# Recognition of Blastocystis ribosomal protein L31e by a minibinder

The surface that the binder covered on ribosomal protein L31e from Blastocystis was a hydrophobic patch built from two helices, bordered by an exposed strand and rimmed with lysine, arginine and histidine. The binder was a helical protein of 66 residues.

Target sequence: MENQRKELTPITREYTIRLSKFSHKVCYKRRAPRCMAMIRKFAQTAMCTEDVRIDPTVNKYVWSKGIHAVPARIRVRMQRLAEDVEGESKHFYTVVEVLNVPHFHGLKTIVSNQ

Starting binder sequence: DDYEKYIIAKQTYELYKYIIDNGKELVDNEEVSDRISYSISKVMELFPEDDPIYKILMRLLFELVV

Structure prediction before any mutation:
Amino acid sequence: MENQRKELTPITREYTIRLSKFSHKVCYKRRAPRCMAMIRKFAQTAMCTEDVRIDPTVNKYVWSKGIHAVPARIRVRMQRLAEDVEGESKHFYTVVEVLNVPHFHGLKTIVSNQ
Amino acid sequence: DDYEKYIIAKQTYELYKYIIDNGKELVDNEEVSDRISYSISKVMELFPEDDPIYKILMRLLFELVV
Repeated sequence: MENQRKELTPITREYTIRLSKFSHKVCYKRRAPRCMAMIRKFAQTAMCTEDVRIDPTVNKYVWSKGIHAVPARIRVRMQRLAEDVEGESKHFYTVVEVLNVPHFHGLKTIVSNQ
Repeated sequence: DDYEKYIIAKQTYELYKYIIDNGKELVDNEEVSDRISYSISKVMELFPEDDPIYKILMRLLFELVV
């Protein structure tokens, strides 16, 4: 885990998240909202930012199989970015986007510096 | 009354730690998946997000699902 540093820097990471673990035996109407909440919480923990801005494509993907099912996995790009703030401190936030991949097998966490 | 929530936290920690130590493939087992789903619901219900227990358990959970 890379949160032993207190100073944030811009970084981009790609994760495959197993959504099925968040939705197992959850009633149909609660599955997609649960997964969206867990994706947000994952990004907050992994990128060490409270401000997480999820691209609408993520929500579309999570709901893409209708109310009966949530996709078993999602590949996301999480980008921690700095936003200019008047004054001294930069505000860091994380943008989460869906990556369209043909297969999930063998995909690993990828880290890309800015 | 709050004693039970700490028992649940301990059981959840032991479950996640066991999976991490013995192979994350275990999450594909249906009984393990049932326990993970139950534990997520209970942890989110019983602990506020700023609680150190919540943070520890969520960190372990995320290690399991990546």

All structures and binding effects described here were inferred by computation, not observed in experiments.

Target Phe22, Met38 and Phe42 formed the patch, and target Arg18, Lys21, His24, Lys25 and Lys41 lined its rim. Each design was made from the best binder so far, called the reference, and compared with it.

## 1. Ile40 to Lys

The first design changed Ile40 to Lys in the binder's third helix, where isoleucine had rested against target Phe22, Arg34 and Met38. Predicted affinity after the replacement was reduced, and the starting binder remained the reference. No reliable complex emerged. Lysine probably fared poorly because it brought a charge to nonpolar side chains and a like-charged arginine.

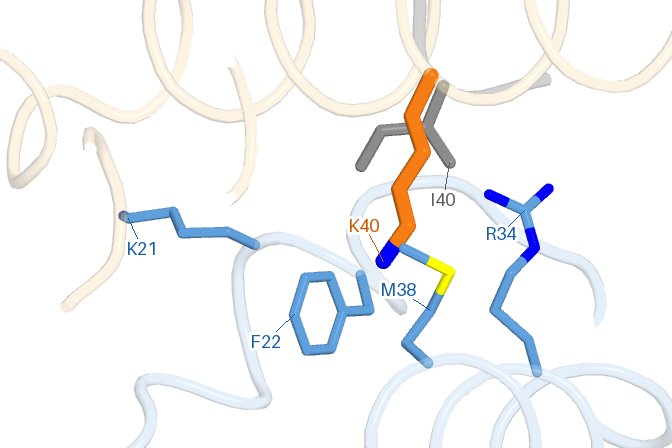
Ile40 to Lys, overlaid on the reference pose near target Phe22, Arg34 and Met38, with the old side chain gray, the new one orange and target residues blue. Here and below, any dashes link polar atoms that lie close in one sampled model; the text follows the consensus of the predictions, so the two can differ.

## 2. Glu30 to Leu, Ser33 to Gln, Ser37 to Glu

Three replacements fell along the third helix. Glu30 had grazed target His24, and both serines had lain against it, Ser33 hydrogen bonding to target Lys21 and Ser37 to the His24 backbone. Judged against the reference, the set conferred diminished predicted binding and was dropped. The pose was uncertain. Longer side chains may not have fitted where the serines sat, although no single replacement could be blamed.

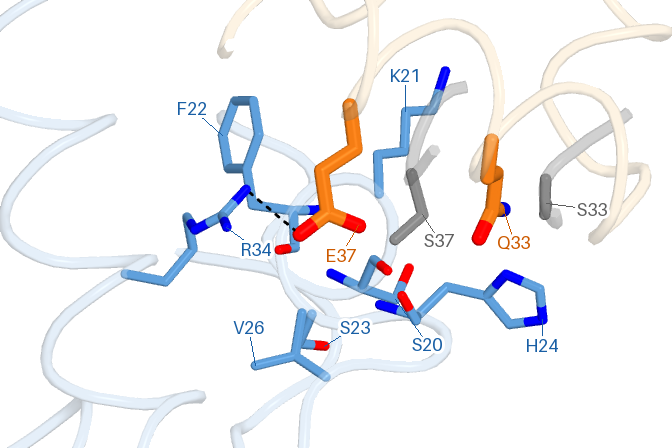
Ser37 to Glu and Ser33 to Gln near target Lys21, His24 and Arg34.

## 3. Val65 to Ala

Near the end of the binder's fourth helix, Val65 was changed to Ala. Valine had touched target Lys21 and Phe22 while making a backbone-to-backbone hydrogen bond with target Arg18. The computed effect on binding was strongly favorable, and this design became the reference.

Alanine kept the backbone bond and settled against target Phe22 and Phe42. Binder Ile36 also reached Phe22, while several polar contacts with target Lys21 were lost or rearranged. A methyl group plausibly let the helix sit more snugly on the aromatic patch than branched valine had, and alanine also suits a helix better.

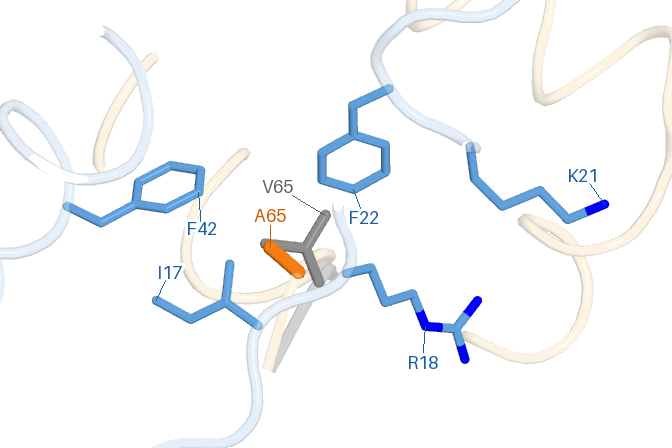
Val65 to Ala beside target Arg18, Lys21, Phe22 and Phe42.

## 4. Asp34 to Tyr

Binder Asp34 had formed a hydrogen bond with target His24 and a salt bridge with target Lys25. With tyrosine in its place, the binder was predicted to bind far less readily, and aspartate stayed. The variant could not be placed with confidence. Trading a compact anion for a bulky neutral ring presumably sacrificed attraction to the basic rim.

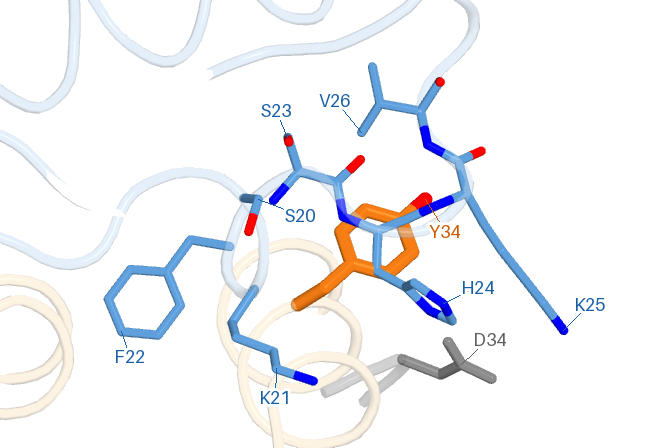
Asp34 to Tyr, overlaid on the reference pose near target His24 and Lys25.

## 5. Ala65 to Glu

Binder Ala65, seated on target Phe22 and Phe42, was changed to Glu. Put simply, the binder was expected to stick far less tightly, so alanine was kept. No dependable pose was found. The likely cost was that of stripping water from a carboxylate beside two aromatic rings.

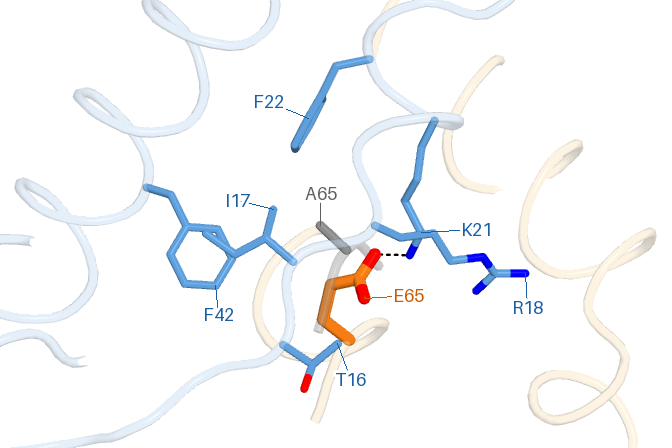
Ala65 to Glu beside target Arg18, Phe22 and Phe42.

## 6. Asp34 to Tyr, Ser37 to Arg, Met58 to Tyr

In the reference, Asp34 had engaged target His24 and Lys25, Ser37 had hydrogen bonded to target His24 and Arg34, and Met58 had brushed target Lys41, Phe42 and Thr45. Modelled affinity after the three replacements was greatly reduced, and none was retained. The binding mode was unresolved. Tyr34 had already been damaging alone, so little could be learned about the other two.

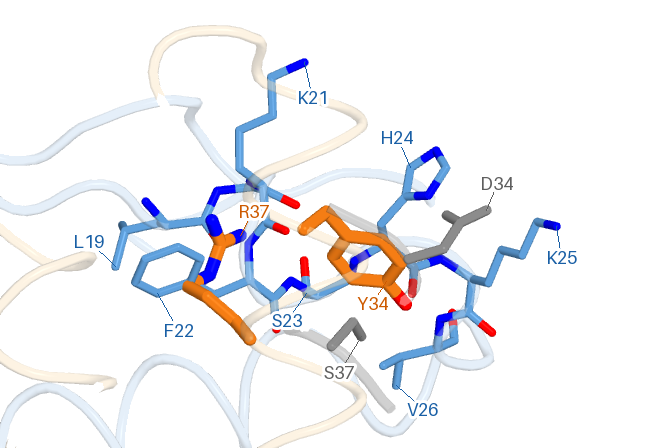
Ser37 to Arg and Asp34 to Tyr, overlaid on the reference pose near target Lys21, His24 and Lys25.

## 7. Phe62 to Asp

Phe62, on the binder's fourth helix, had nestled against target Tyr15, Phe42 and Ala46. Compared with the reference, aspartate here conferred much diminished predicted binding and was rejected. No convincing complex formed, probably because a large hydrophobic anchor had given way to a short charged group.

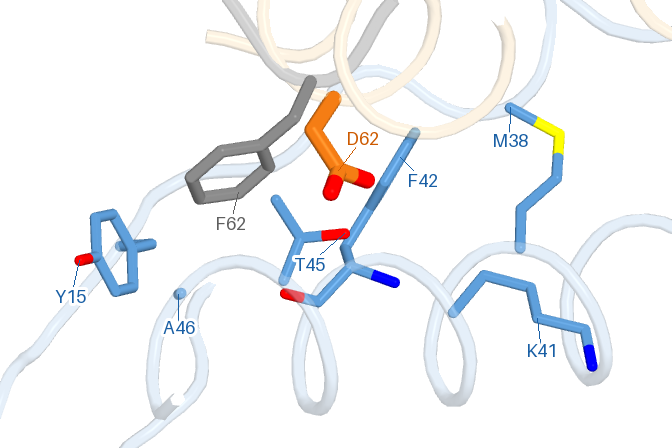
Phe62 to Asp, overlaid on the reference pose near target Tyr15, Phe42 and Ala46.

## 8. Met44 to Glu, Met58 to Leu, Ala65 to Val

The two binder methionines had made only glancing contacts, Met44 with target Met38 and Met58 with target Lys41, Phe42 and Thr45. Ala65 had lain on target Phe22 and Phe42. The computed effect of the replacements was strongly detrimental, and the reference stood.

Glu44 gained a salt bridge with target Lys41, and Leu58 remained peripheral. Val65 returned to target Lys21 and left Phe42, while binder Ile36 lost its hold on target Phe22. This partial reversal of design 3 suggested that valine was the main liability, and the new salt bridge evidently did not compensate.

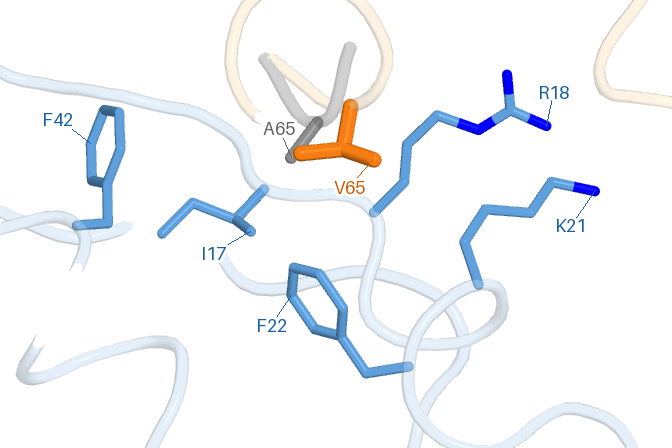
Ala65 to Val beside target Lys21, Phe22 and Phe42.

## 9. Ser37 to Arg, Glu49 to Arg, Leu64 to Lys

Binder Ser37 had bonded to target His24 and Arg34, the loop residue Glu49 had paired with target Lys41, and Leu64 had skimmed target Arg18 and Phe22. Carrying these replacements, the binder was predicted to bind far less readily, and they were discarded. Its placement was uncertain. Three new cations, one replacing a salt-bridging acid, may have been repelled by the basic rim.

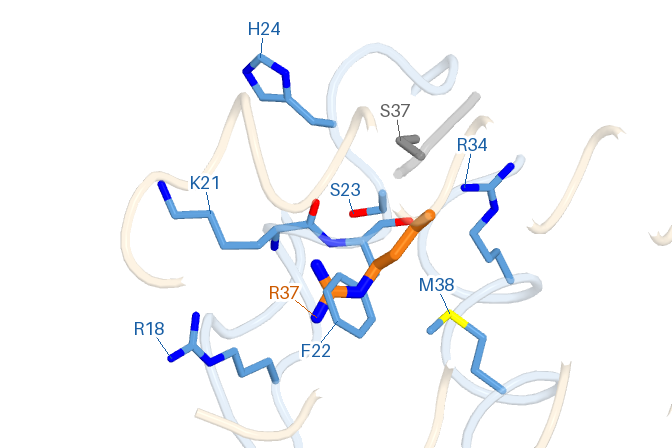
Ser37 to Arg, overlaid on the reference pose near target Lys21, His24 and Arg34.

## 10. Asp34 to Gln, Tyr54 to Trp, Ala65 to Tyr

Binder Asp34 had bonded to target His24 and Lys25, Tyr54 had leaned on target Lys41, and Ala65 had met target Phe22 and Phe42. In short, the altered binder was expected to stick less tightly, and it was not carried forward.

The pose shifted. Gln34 touched the same neighbors without the hydrogen bond or salt bridge, and Trp54 stayed on target Lys41. Tyr65 kept the backbone bond but lay against target Arg18 and Phe22, away from Phe42. A ring could apparently be accommodated here, although its share of the loss was unknown.

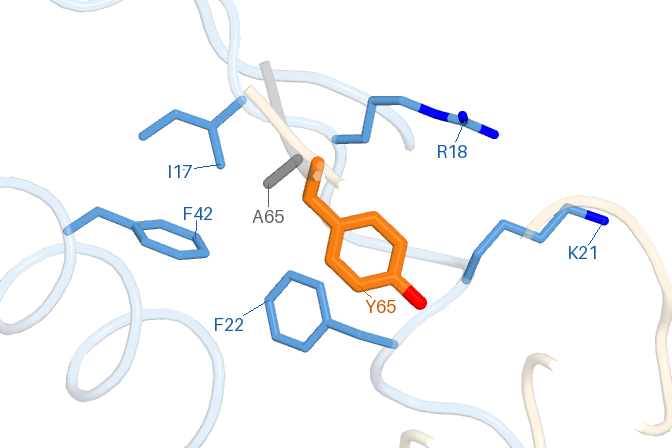
Ala65 to Tyr beside target Arg18, Phe22 and Phe42.

## 11. Ala65 to Gln

Glutamine next replaced binder Ala65, the contact for target Phe22 and Phe42. Predicted affinity was sharply reduced, and alanine remained. No trustworthy pose resulted. Since glutamine is neutral, charge was probably not the only difficulty with glutamate: a long polar side chain seemed unsuitable in itself.

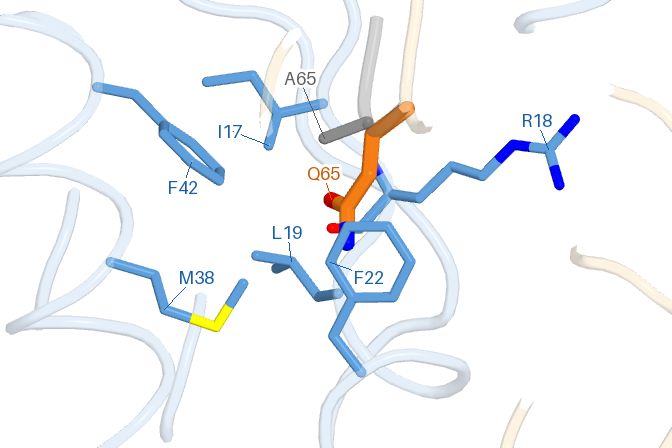
Ala65 to Gln, overlaid on the reference pose near target Arg18, Phe22 and Phe42.

## 12. Ser33 to Asp, Leu61 to Val, Ala65 to Ser

Binder Ser33 had hydrogen bonded to the backbone of target Lys21, while Leu61 and Ala65 had both covered target Phe22 and Phe42. Against the reference, the combination conferred greatly diminished modelled binding and was set aside. The complex was poorly defined. A shorter residue at 61 and a hydroxyl at 65 may have weakened the hydrophobic seal, but the three effects were not separable.

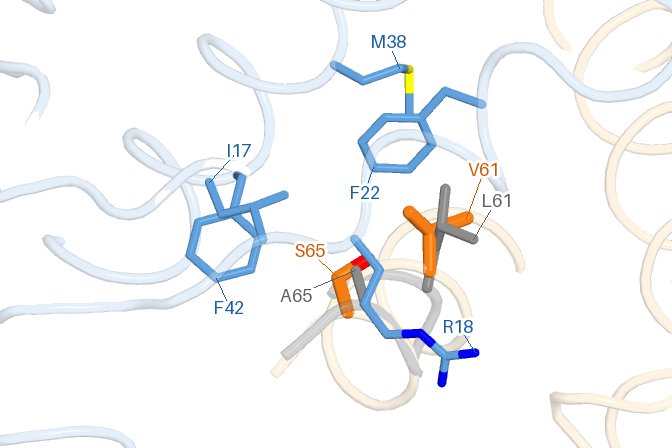
Ala65 to Ser and Leu61 to Val near target Phe22, Met38 and Phe42.

## 13. Glu45 to Lys

Glu45, in the binder's third helix, had made no lasting contact with the target. The predicted effect of changing it to Lys was favorable, and the reference now carried Lys45 with Ala65.

Lysine made no lasting contact either, but the binder shifted. Its Glu30 gained salt bridges with target Arg18 and Lys21, its Val27 traded packing for a backbone hydrogen bond to Arg18, and its Asp28 lost a salt bridge with that arginine. The effect appeared indirect, and the contacts did not explain how it arose.

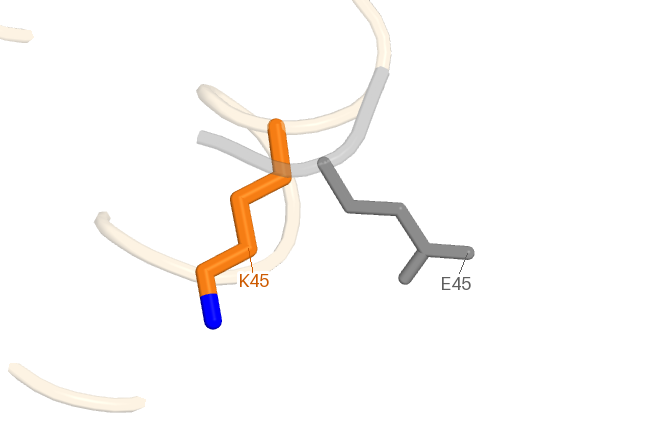
Glu45 to Lys, with the earlier binder overlaid on the new pose and no target residue near enough to be drawn.

## 14. Ser33 to Glu

In the new pose, binder Ser33 had touched and hydrogen bonded to target Lys21. With glutamate there, the binder was computed to bind far less readily, and serine was retained. Glu33 formed salt bridges with target Arg18 and Lys21, yet binder Val27 lost its backbone bond to Arg18. The longer acid may have competed for partners that binder Glu30 already served.

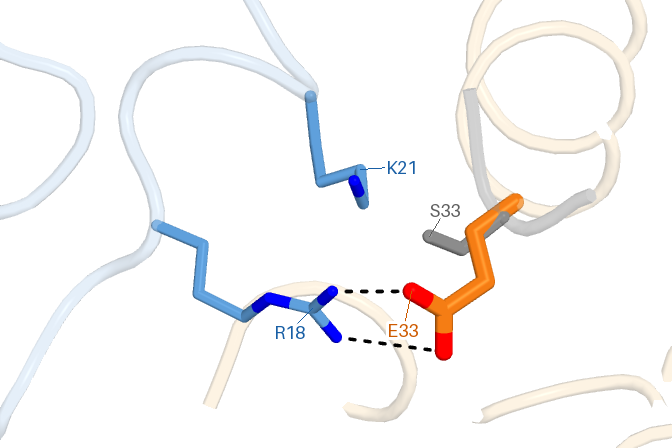
Ser33 to Glu beside target Arg18 and Lys21.

## 15. Arg35 to Glu, Ser37 to Ala, Val66 to Gln

Binder Arg35 had lacked a stable target partner, Ser37 had hydrogen bonded to the backbone of target Lys21, and the terminal Val66 had rested on target Tyr15 and Phe42. Put simply, the replacements were predicted to make the binder stick more tightly, and all three joined the reference.

Glu35 hydrogen bonded to target His24 and formed a salt bridge with target Lys25. Ala37 still touched Lys21, Gln66 kept valine's neighbors, and binder Asp34 gained a hydrogen bond to target Ser20. Charge reversal facing the basic rim was a plausible cause, although no design isolated it.

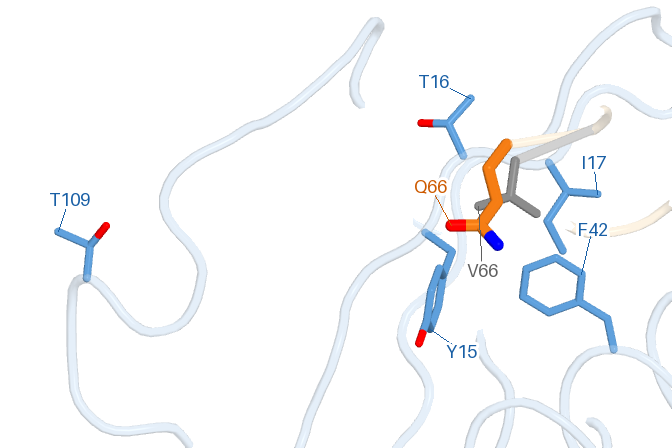
Val66 to Gln near target Tyr15 and Phe42.

## 16. Asp34 to His

By this stage binder Asp34 hydrogen bonded to target Ser20, paired with Lys21 and touched His24. Computed affinity after its replacement by histidine was greatly reduced, and aspartate stayed. His34 contacted the same three residues but lacked the salt bridge, and binder Val27, Ser33 and Leu64 lost hydrogen bonds to target Arg18. Together with the tyrosine and glutamine designs, this suggested a need for a compact negative charge.

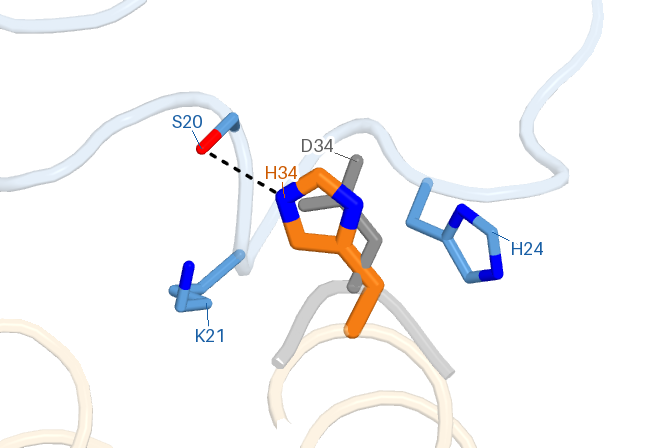
Asp34 to His beside target Ser20, Lys21 and His24.

## 17. Arg59 to Thr, Leu61 to Phe, Phe62 to Leu

On the binder's fourth helix, Arg59 had met target Thr45, Leu61 had met target Phe22, and Phe62 had spanned target Phe22, Met38, Lys41, Phe42 and Thr45. Judged against the reference, the set conferred far weaker predicted binding and was dropped.

Phe61 and binder Met58 reached target Met38, but Leu62 lost both Met38 and Lys41, and Thr59 scarcely reached target Thr45. A ring at 61 seemingly could not substitute for one at 62, though any of the replacements may have contributed.

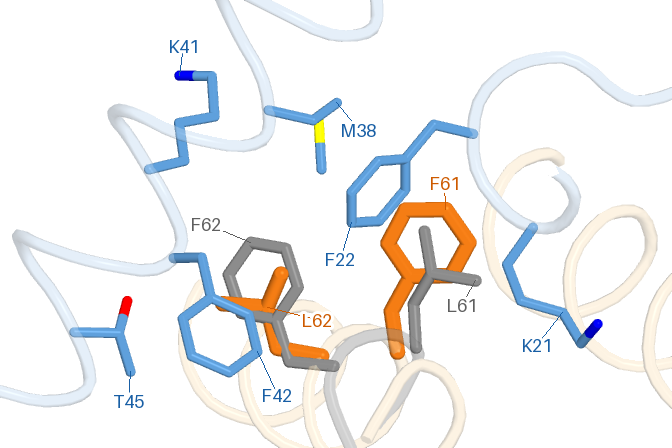
Phe62 to Leu and Leu61 to Phe near target Phe22, Met38, Lys41 and Phe42.

## 18. Ala65 to Asp

Binder Ala65, still bonded to the backbone of target Arg18, now lay against target Lys21 and Phe22. The modelled effect of changing it to Asp was strongly detrimental, and the reference was unchanged. No reliable pose was obtained. Despite the nearby cations, burying a polar group here probably cost too much, as with glutamate and glutamine.

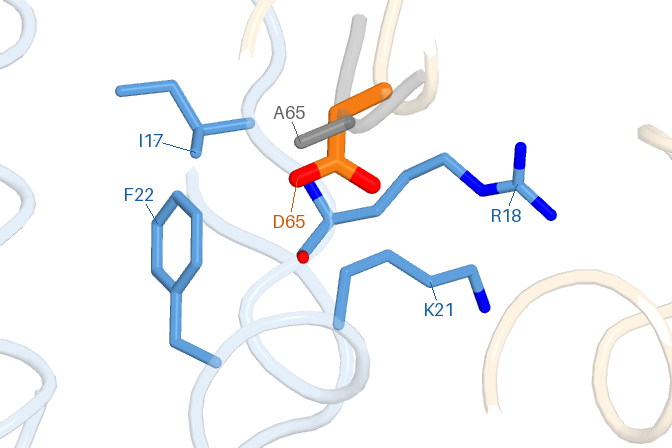
Ala65 to Asp, overlaid on the reference pose near target Arg18, Lys21 and Phe22.

## The resulting binder and the target's preferences

Design 15 was the best overall, with predicted binding far stronger than at the start and a confidently modelled interface. It carried Arg35 to Glu, Ser37 to Ala, Glu45 to Lys, Val65 to Ala and Val66 to Gln.

Final binder sequence: DDYEKYIIAKQTYELYKYIIDNGKELVDNEEVSDEIAYSISKVMKLFPEDDPIYKILMRLLFELAQ

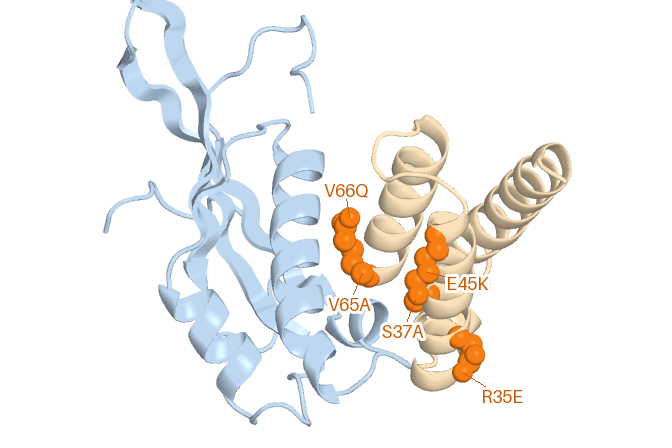
The final complex, with the target pale blue, the binder pale orange and side chains that differ from the start as orange spheres.

The predictions favored a closely fitted nonpolar center. Binder position 65 did best as alanine, beside target Phe22 and with its backbone bonded to target Arg18. Position 62 did best as phenylalanine, spread across the hydrophobic patch and supported by Leu61. Isoleucine was preferred to lysine at 40.

Around that center, the predictions favored binder acids matched to the target's basic rim: Glu30 with Arg18, Lys21 and Arg73, Asp34 with Lys21, Glu35 with Lys25, and Glu49 with Lys41. Small residues were retained at binder positions 33 and 37, and Lys45 helped without a steady contact.

They disfavored polar or larger side chains at 65, charge on the hydrophobic patch, loss of Asp34, and combinations that pointed new cations at the rim. An added salt bridge was no guarantee of better predicted binding when existing backbone bonds or close packing were lost along with it.